# A minibinder against a B box-type domain-containing protein

The target is a B box-type domain-containing protein from Pentapetalae, and the sequence used may be only one domain of it.

Target sequence: MEGGGGCGVKPAWLERLTAEESFFAVCGAHQRRRKKNEKNIFCLLCCQSFCPHCLPSHQSHPLLQVRRYVYQDVIRLDDLEKLIDCSYIQPYTINSAKVIFLNQRTQSRSSCKGSANYCFTCDRILQAPHSFCSLSCKVSLCSCTSILIF

The site is mostly loop, taking in target Y88 and stretches from K113 to F132. It also includes the partly helical segment from S140 to I147. The binder is a 67-residue minibinder that faces this surface with helix 1, helix 2 and the loop between them.

Starting binder: QRREAKEEAFVRILRRYRRRPSRNFAQRFNAVFNLPDDERYRARFEELLEGGDIEAPLEFFREILAQ

Backbone model:
């Protein structure tokens, strides 16, 4: 761990990914297409979300597919692990695939006493030994250089 | 800058621990921050956590990083 370059701690696109508010918004350029016109792809180079019809504008750019589950955005663990270290983030199984939630979710009630395992960032109850409920919770700890890699 | 940001993260996590103590907190904290987790260091960290403030565990962490 050198601490030399400020940008070397985590990929520049990572904070942009977790802060993106336009996922599944209708693409302005392709509003009339009626299908596949929602912004569900994130370009790691441009740090922007875009719809599948915009794909030619991002030819050969590294991309990440975002999926929506019950009003929450997720990324397949298999895809994300190729890009960054997902250690300590709890995966969930959705439609027979492991995913990572992009952002924290509201915990509607506490059900555990005295022995609960909590997300370090938002206090959501997790299965041991995980420490983060979502990518954004790990990223928000990103100022700790040793926990976020690529 | 990175030191300030790292300490801010530690303060935030320690304050949340005070609100909601959890089992294995010291172990998970050390794992996440890649800190020593041998018996002597963990026992000392756990003792400081029982004291109820955040300054003592934070100072302990600063001393470990200085080594």
């Amino acid at each position: 761990m050198e601490g030399g370059g400020g940008c070397g701690v985590k990929p520049a696109w990572l904070e942009r990914l977790t802060a993106e508010e336009s996922f599944f918004a209708v693409c302005g350029a392709h509003q009339r297409r009626r299908k596949k016109n929602e912004k569900n792809i994130f370009c790691l180079l441009c740090c922007q979300s875009f719809c599948p019809h915009c794909l030619p504008s991002h030819q050969s750019h590294p991309l990440l597919q975002v999926r929506r589950y019950v009003y929450q955005d997720v990324i397949r663990l298999d895809d994300l692990e190729k890009l960054i270290d997902c250690s300590y983030i709890q995966p969930y199984t959705i439609n027979s695939a492991k995913v990572i939630f992009l952002n924290q979710r509201t915990q509607s009630r506490s059900s555990c006493k005295g022995s609960a395992n909590y997300c370090f960032t938002c206090d959501r109850i997790l299965q041991a030994p995980h420490s983060f409920c979502s990518l954004s919770c790990k990223v928000s700890l990103c100022s700790c250089t040793s926990i976020l890699i690529f | 800058q990175r030191r300030e940001a790292k300490e801010e993260a530690f303060v935030r996590i320690l304050r949340r621990y005070r609100r909601r103590p959890s089992r294995n907190f010291a172990q998970r904290f050390n794992a996440v921050f890649n800190l020593p987790d041998d018996e002597r260091y963990r026992a000392r960290f756990e003792e400081l956590l029982e004291g109820g403030d955040i300054e003592a565990p934070l100072e302990f962490f600063r001393e470990i990083l200085a080594q």

Every structure and binding outcome here is predicted by computation, and none is measured. Each mutant is made from the baseline, meaning the best design so far, and compared with it.

## The helix faces around target F120

What F10S does, basically, is leave predicted binding as it was. Neither phenylalanine nor serine at this helix 1 position holds a steady contact with the target, which may be why such a large change in size is tolerated. The baseline keeps F10.

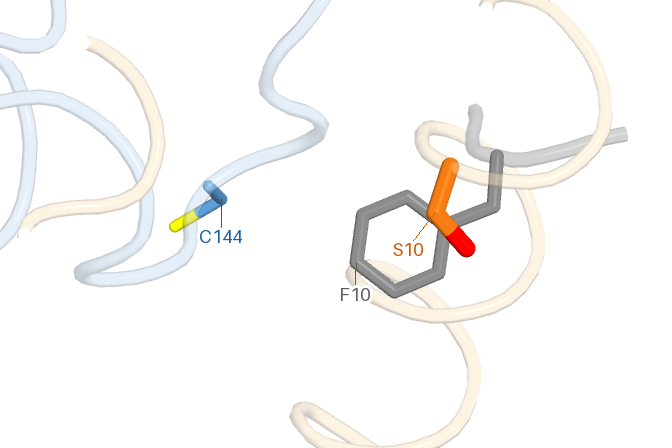
Binder edit F10S near target C144, with the old side chain in gray, the new one in orange and target residues in blue. These views use one predicted model apiece and draw its polar contacts as dashes; the discussion ignores those that don't recur across predictions.

Under R28K, the predicted affinity moves downward. In helix 2, R28 hydrogen-bonds to target N117 and the Y118 backbone, and rests against N117, F120 and P129. The mutant cannot be placed with confidence. Lysine keeps the charge, so the likely loss is arginine's flat guanidinium group, which can pack and donate hydrogen bonds in several directions. R28 stays.

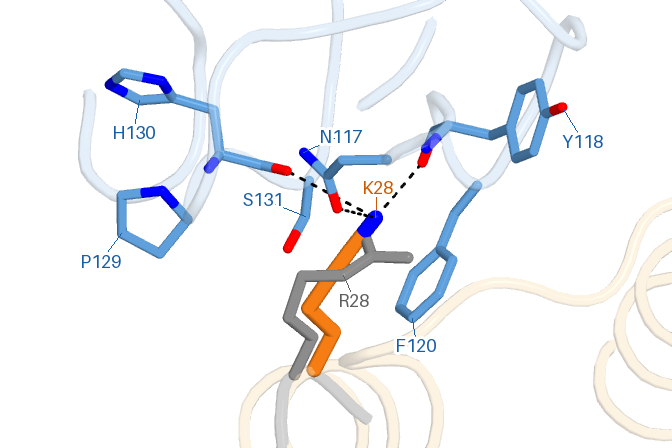
Binder edit R28K with target N117, Y118, F120, P129, H130 and S131.

Versus the baseline, the F33Y mutant is probably the weaker binder. F33 of helix 2 lies against target L141, while the tyrosine version has no reliable placement. A polar hydroxyl may be unwelcome beside this nonpolar surface, and the edit is dropped.

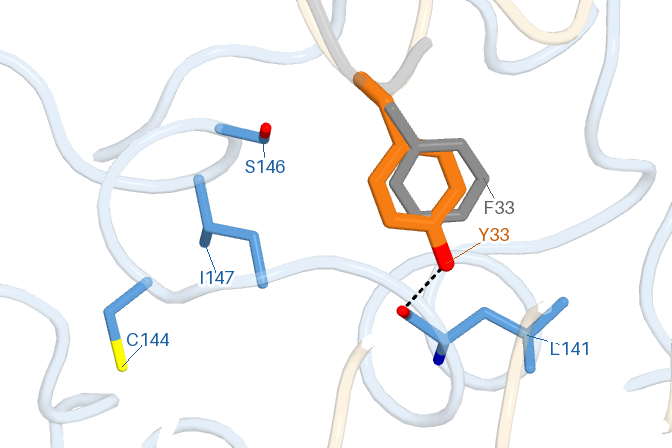
Binder edit F33Y with target L141, C144, S146 and I147.

F25I vs. the baseline: far weaker, as modelled. F25, also in helix 2, presses against target F120, and with isoleucine the docking becomes uncertain. A shorter, branched side chain presumably cannot replace the contact between aromatic rings. F25 is retained.

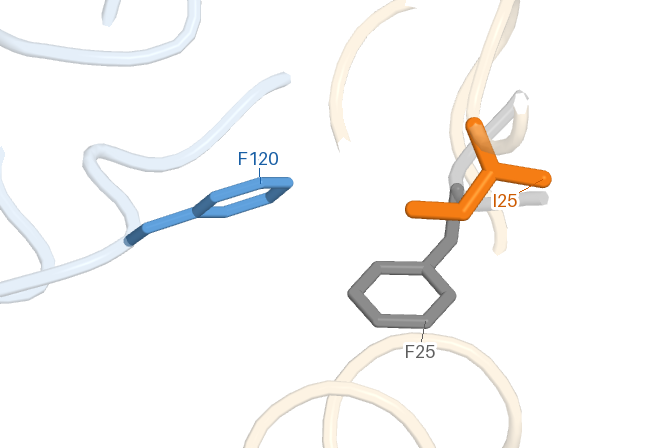
Binder edit F25I with target F120.

What R16Y does is sharply reduce predicted binding. From helix 1, R16 lies against target D123, forms a salt bridge with it and hydrogen-bonds to the T121 backbone. The mutant yields no trustworthy arrangement. Tyrosine has no positive charge to offer the aspartate, which probably contributes to the loss. R16 remains.

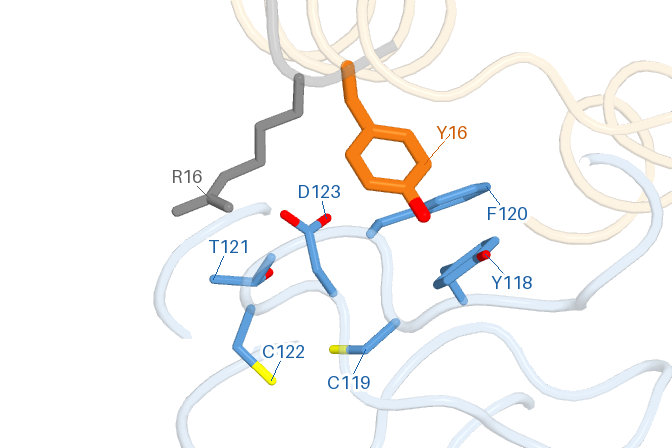
Binder edit R16Y with target Y118, C119, F120, T121, C122 and D123.

## The start of helix 1

Under K6R, the computed affinity moves upward. K6 touches target C144, whereas arginine lies against T145 and I147. Further along the helix, binder R16 gains a hydrogen bond to the target F120 backbone. The longer side chain may seat helix 1 more favorably, and this mutant becomes the baseline.

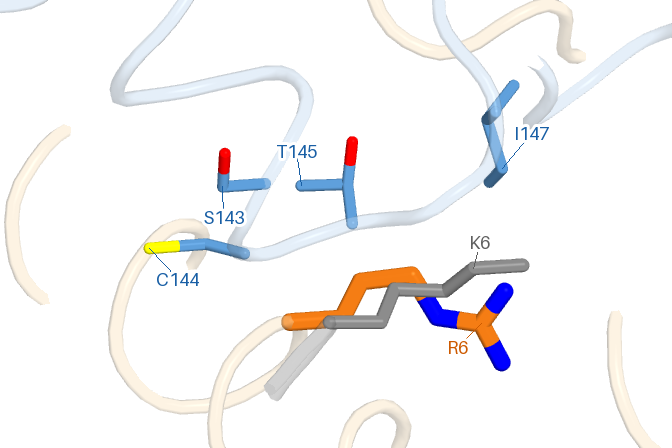
Binder edit K6R with target S143, C144, T145 and I147.

Versus the baseline, the R2E mutant is predicted to be the stronger binder. R2 only rests against target S146, but glutamate hydrogen-bonds to it. Binder A9 also comes to pack on target L141, and binder R16 on C122. A carboxylate is a good partner for serine, and negative charge tends to stabilize a helix's N-terminal end, so either effect could help. The baseline is now R2E/K6R.

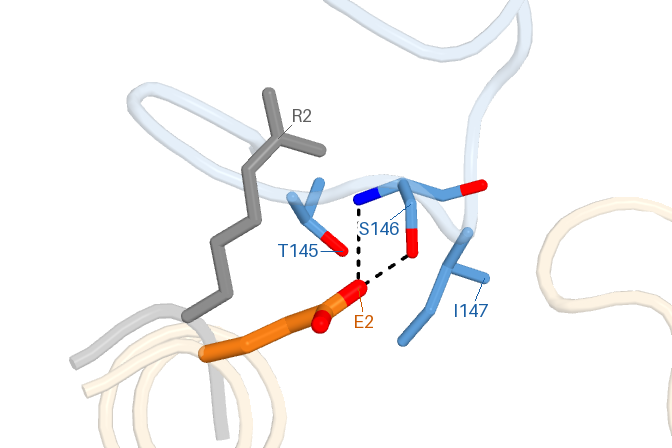
Binder edit R2E with target T145, S146 and I147, with the old binder laid onto the new pose.

## The hydrophobic patch

F29I vs. the baseline: weaker in the prediction. F29 of helix 2 only grazes target F120, while isoleucine packs against it. The added contact does not account for the decline, and it shows that closer packing need not be a gain. The edit is set aside.

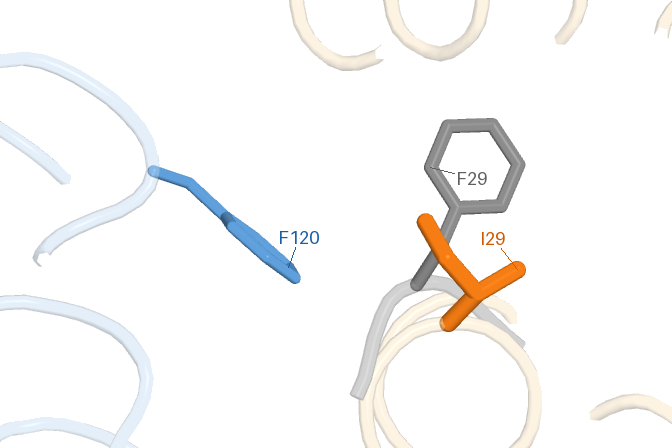
Binder edit F29I with target F120.

What F33N does, basically, is cut predicted binding by a large margin. In this baseline F33 rests on target I147, and the asparagine mutant has no dependable placement. Together with F33Y, this suggests the position prefers a large, wholly nonpolar side chain. F33 stays.

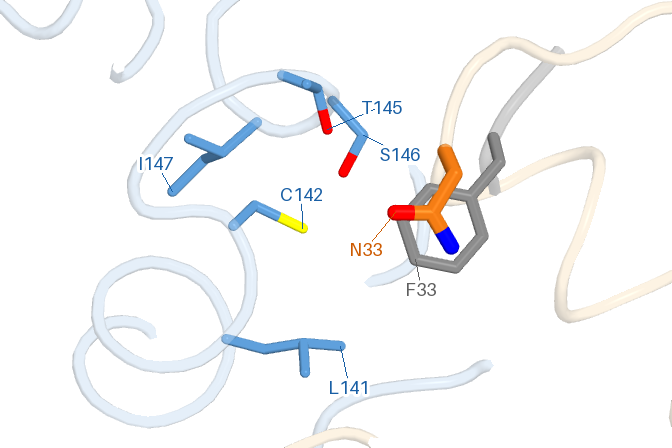
Binder edit F33N with target L141, C142, T145, S146 and I147.

Under V32I, the expected affinity goes down. V32 of helix 2 sits among target Y88, F120, F132 and L148. Isoleucine keeps the aromatic neighbors but loses L148, and binder R16 comes away from target C122. The pocket may be too snug for an extra carbon, and valine is kept.

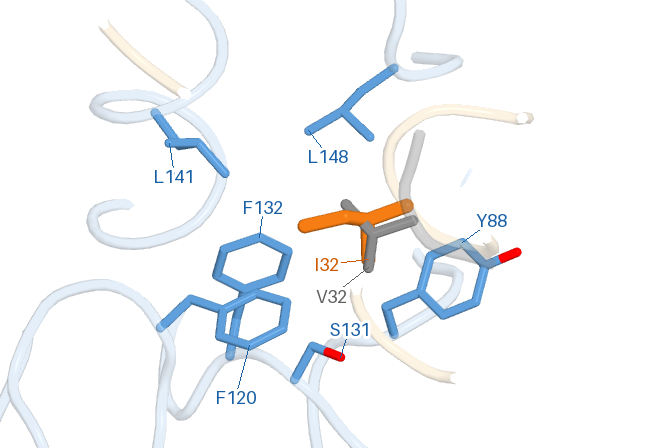
Binder edit V32I with target Y88, F120, S131, F132, L141 and L148.

Versus the baseline, the I13A mutant is predicted to be a much weaker binder. I13 reaches from helix 1 to target F120 and L141, whereas alanine makes no lasting contact. Binder F29 now packs on target F120, but hydrogen bonds disappear between the backbones of binder R23 and target A116, and between binder R28 and the target H130 backbone. Removing this nonpolar bulk seems to unsettle the wider interface, so I13 remains.

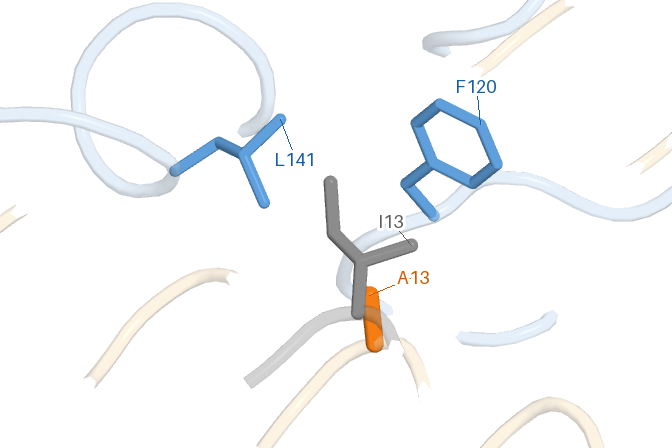
Binder edit I13A with target F120 and L141.

F29V vs. the baseline: stronger, by computation. Valine only brushes target F120, as phenylalanine does, and binder R16 loses its packing on target C122, so the contacts do not explain the gain. Since isoleucine fares worse here, one possibility is that a small side chain leaves its neighbors more room to settle. The baseline becomes R2E/K6R/F29V.

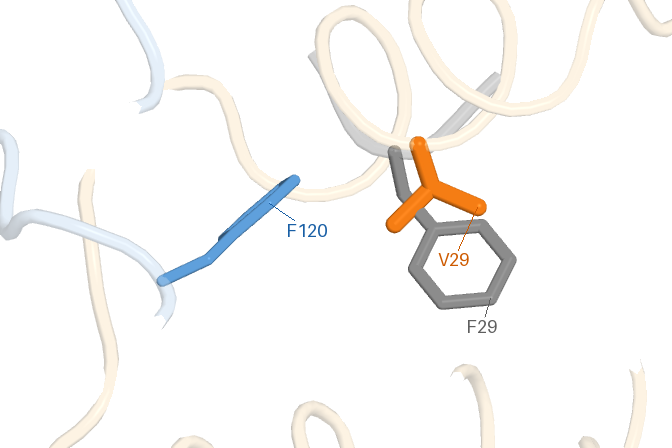
Binder edit F29V with target F120.

## The loops and helix 1

What P21S does is greatly reduce predicted binding. P21, in the loop between the helices, skims target S115, A116 and Y118; serine does the same and also grazes G114. Binder S22 loses its hydrogen bond to the target Y118 backbone. In helix 1, E2 leaves target C144 and A9 leaves C142, although A5 picks up T145. Proline's rigidity probably holds the loop in a useful shape, and it is kept.

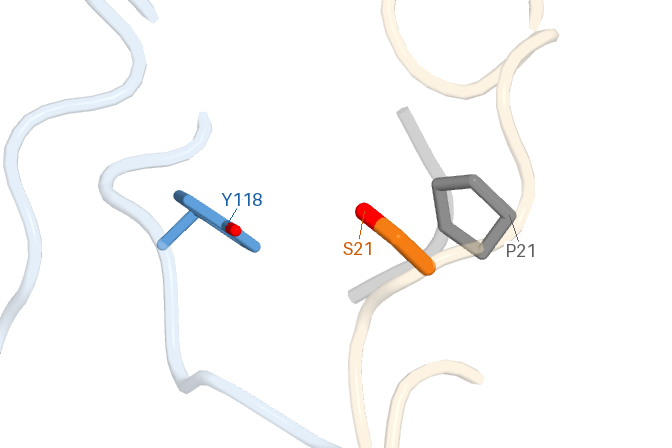
Binder edit P21S with target Y118.

Under L35F, the modelled affinity moves downward. Neither side chain at this loop position after helix 2 has a steady target contact, though binder A9 loses its packing on target C142. Any effect is presumably indirect, perhaps through the binder's own fold. L35 stays.

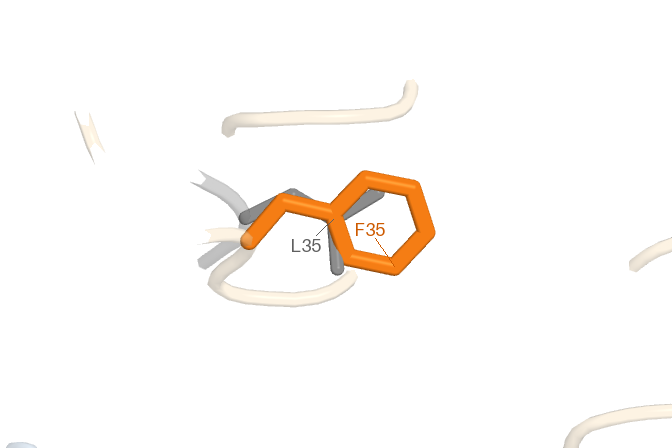
Binder edit L35F, with no target residue close enough to be drawn.

Versus the baseline, the Y17Q mutant is probably the weaker binder. Neither tyrosine nor glutamine at this helix 1 position engages the target consistently, so the contacts leave the result unexplained. The edit is not carried forward.

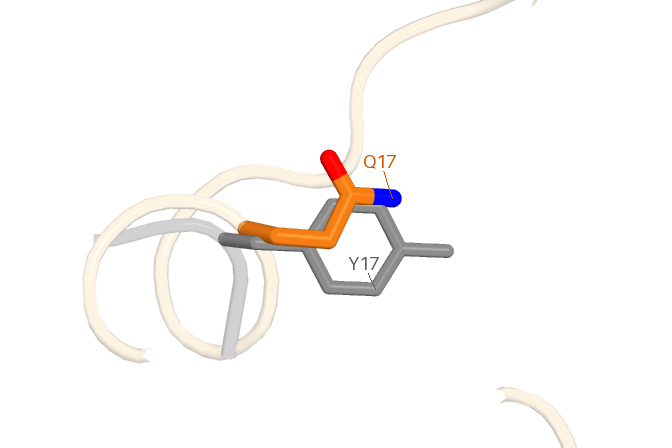
Binder edit Y17Q, with no target residue close enough to be drawn.

I13E vs. the baseline: far weaker, as predicted. Isoleucine rests on target F120 and L141, while the glutamate mutant cannot be docked with confidence. Burying a charge there is likely to be costly and, like alanine, glutamate fails to supply a large nonpolar surface. I13 is retained.

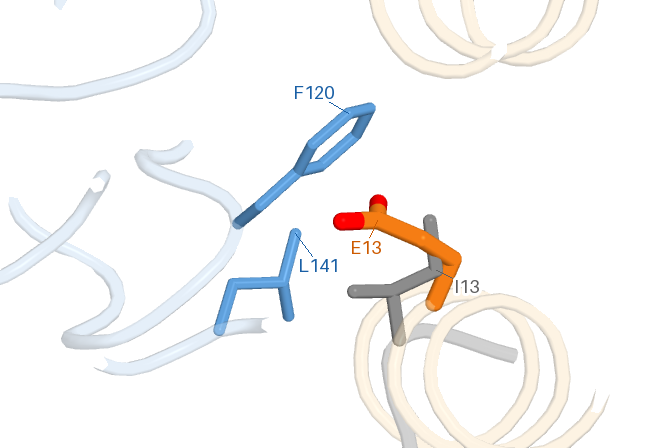
Binder edit I13E with target F120 and L141, with the mutant laid onto the earlier design's pose.

## The assembled interface

The best design overall is R2E/K6R/F29V. It is predicted to bind far better than the starting design, and its interface is modelled with confidence.

Final binder: QEREAREEAFVRILRRYRRRPSRNFAQRVNAVFNLPDDERYRARFEELLEGGDIEAPLEFFREILAQ

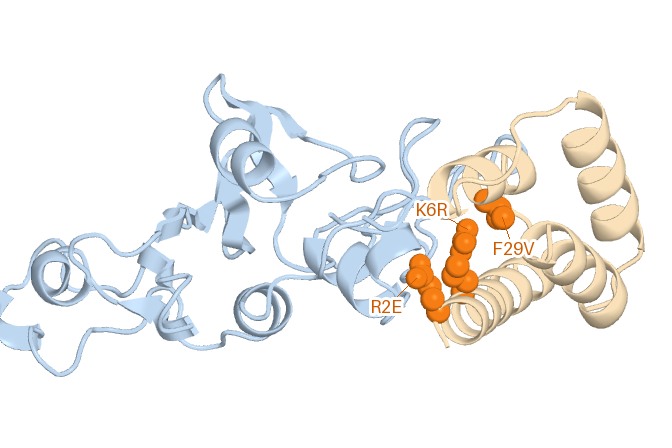
The whole final complex, with the target in pale blue, the binder in pale orange and the side chains that differ from the start as orange spheres.

## What the target wants

The predictions favor a nonpolar center built around target F120. On the binder, that means a bulky hydrophobic residue at I13 against target F120 and L141, and an aromatic ring at F25 against F120. It also means a compact V32 among target Y88, F120 and F132, and phenylalanine at position 33, by target I147. At position 29, which barely meets the target, valine is preferred to phenylalanine or isoleucine.

Around this center, the predictions favor arginine at binder position 16, for target D123 and the neighboring backbone, and at 28, for target N117 and the Y118 and H130 backbones. Helix 1 does better with E2 hydrogen-bonding to target S146 and with R6, which lies against C144 in the final model. The connecting loop favors P21, beside the hydrogen bonds that binder S22 and R23 make to the target backbone.

The predictions argue against shrinking or charging I13, adding polarity at F33, enlarging V32, and replacing P21, F25, R16 or R28, even with lysine in the last case. Positions without steady target contact also need care: F10 tolerates serine, but Y17Q and L35F both lower predicted binding.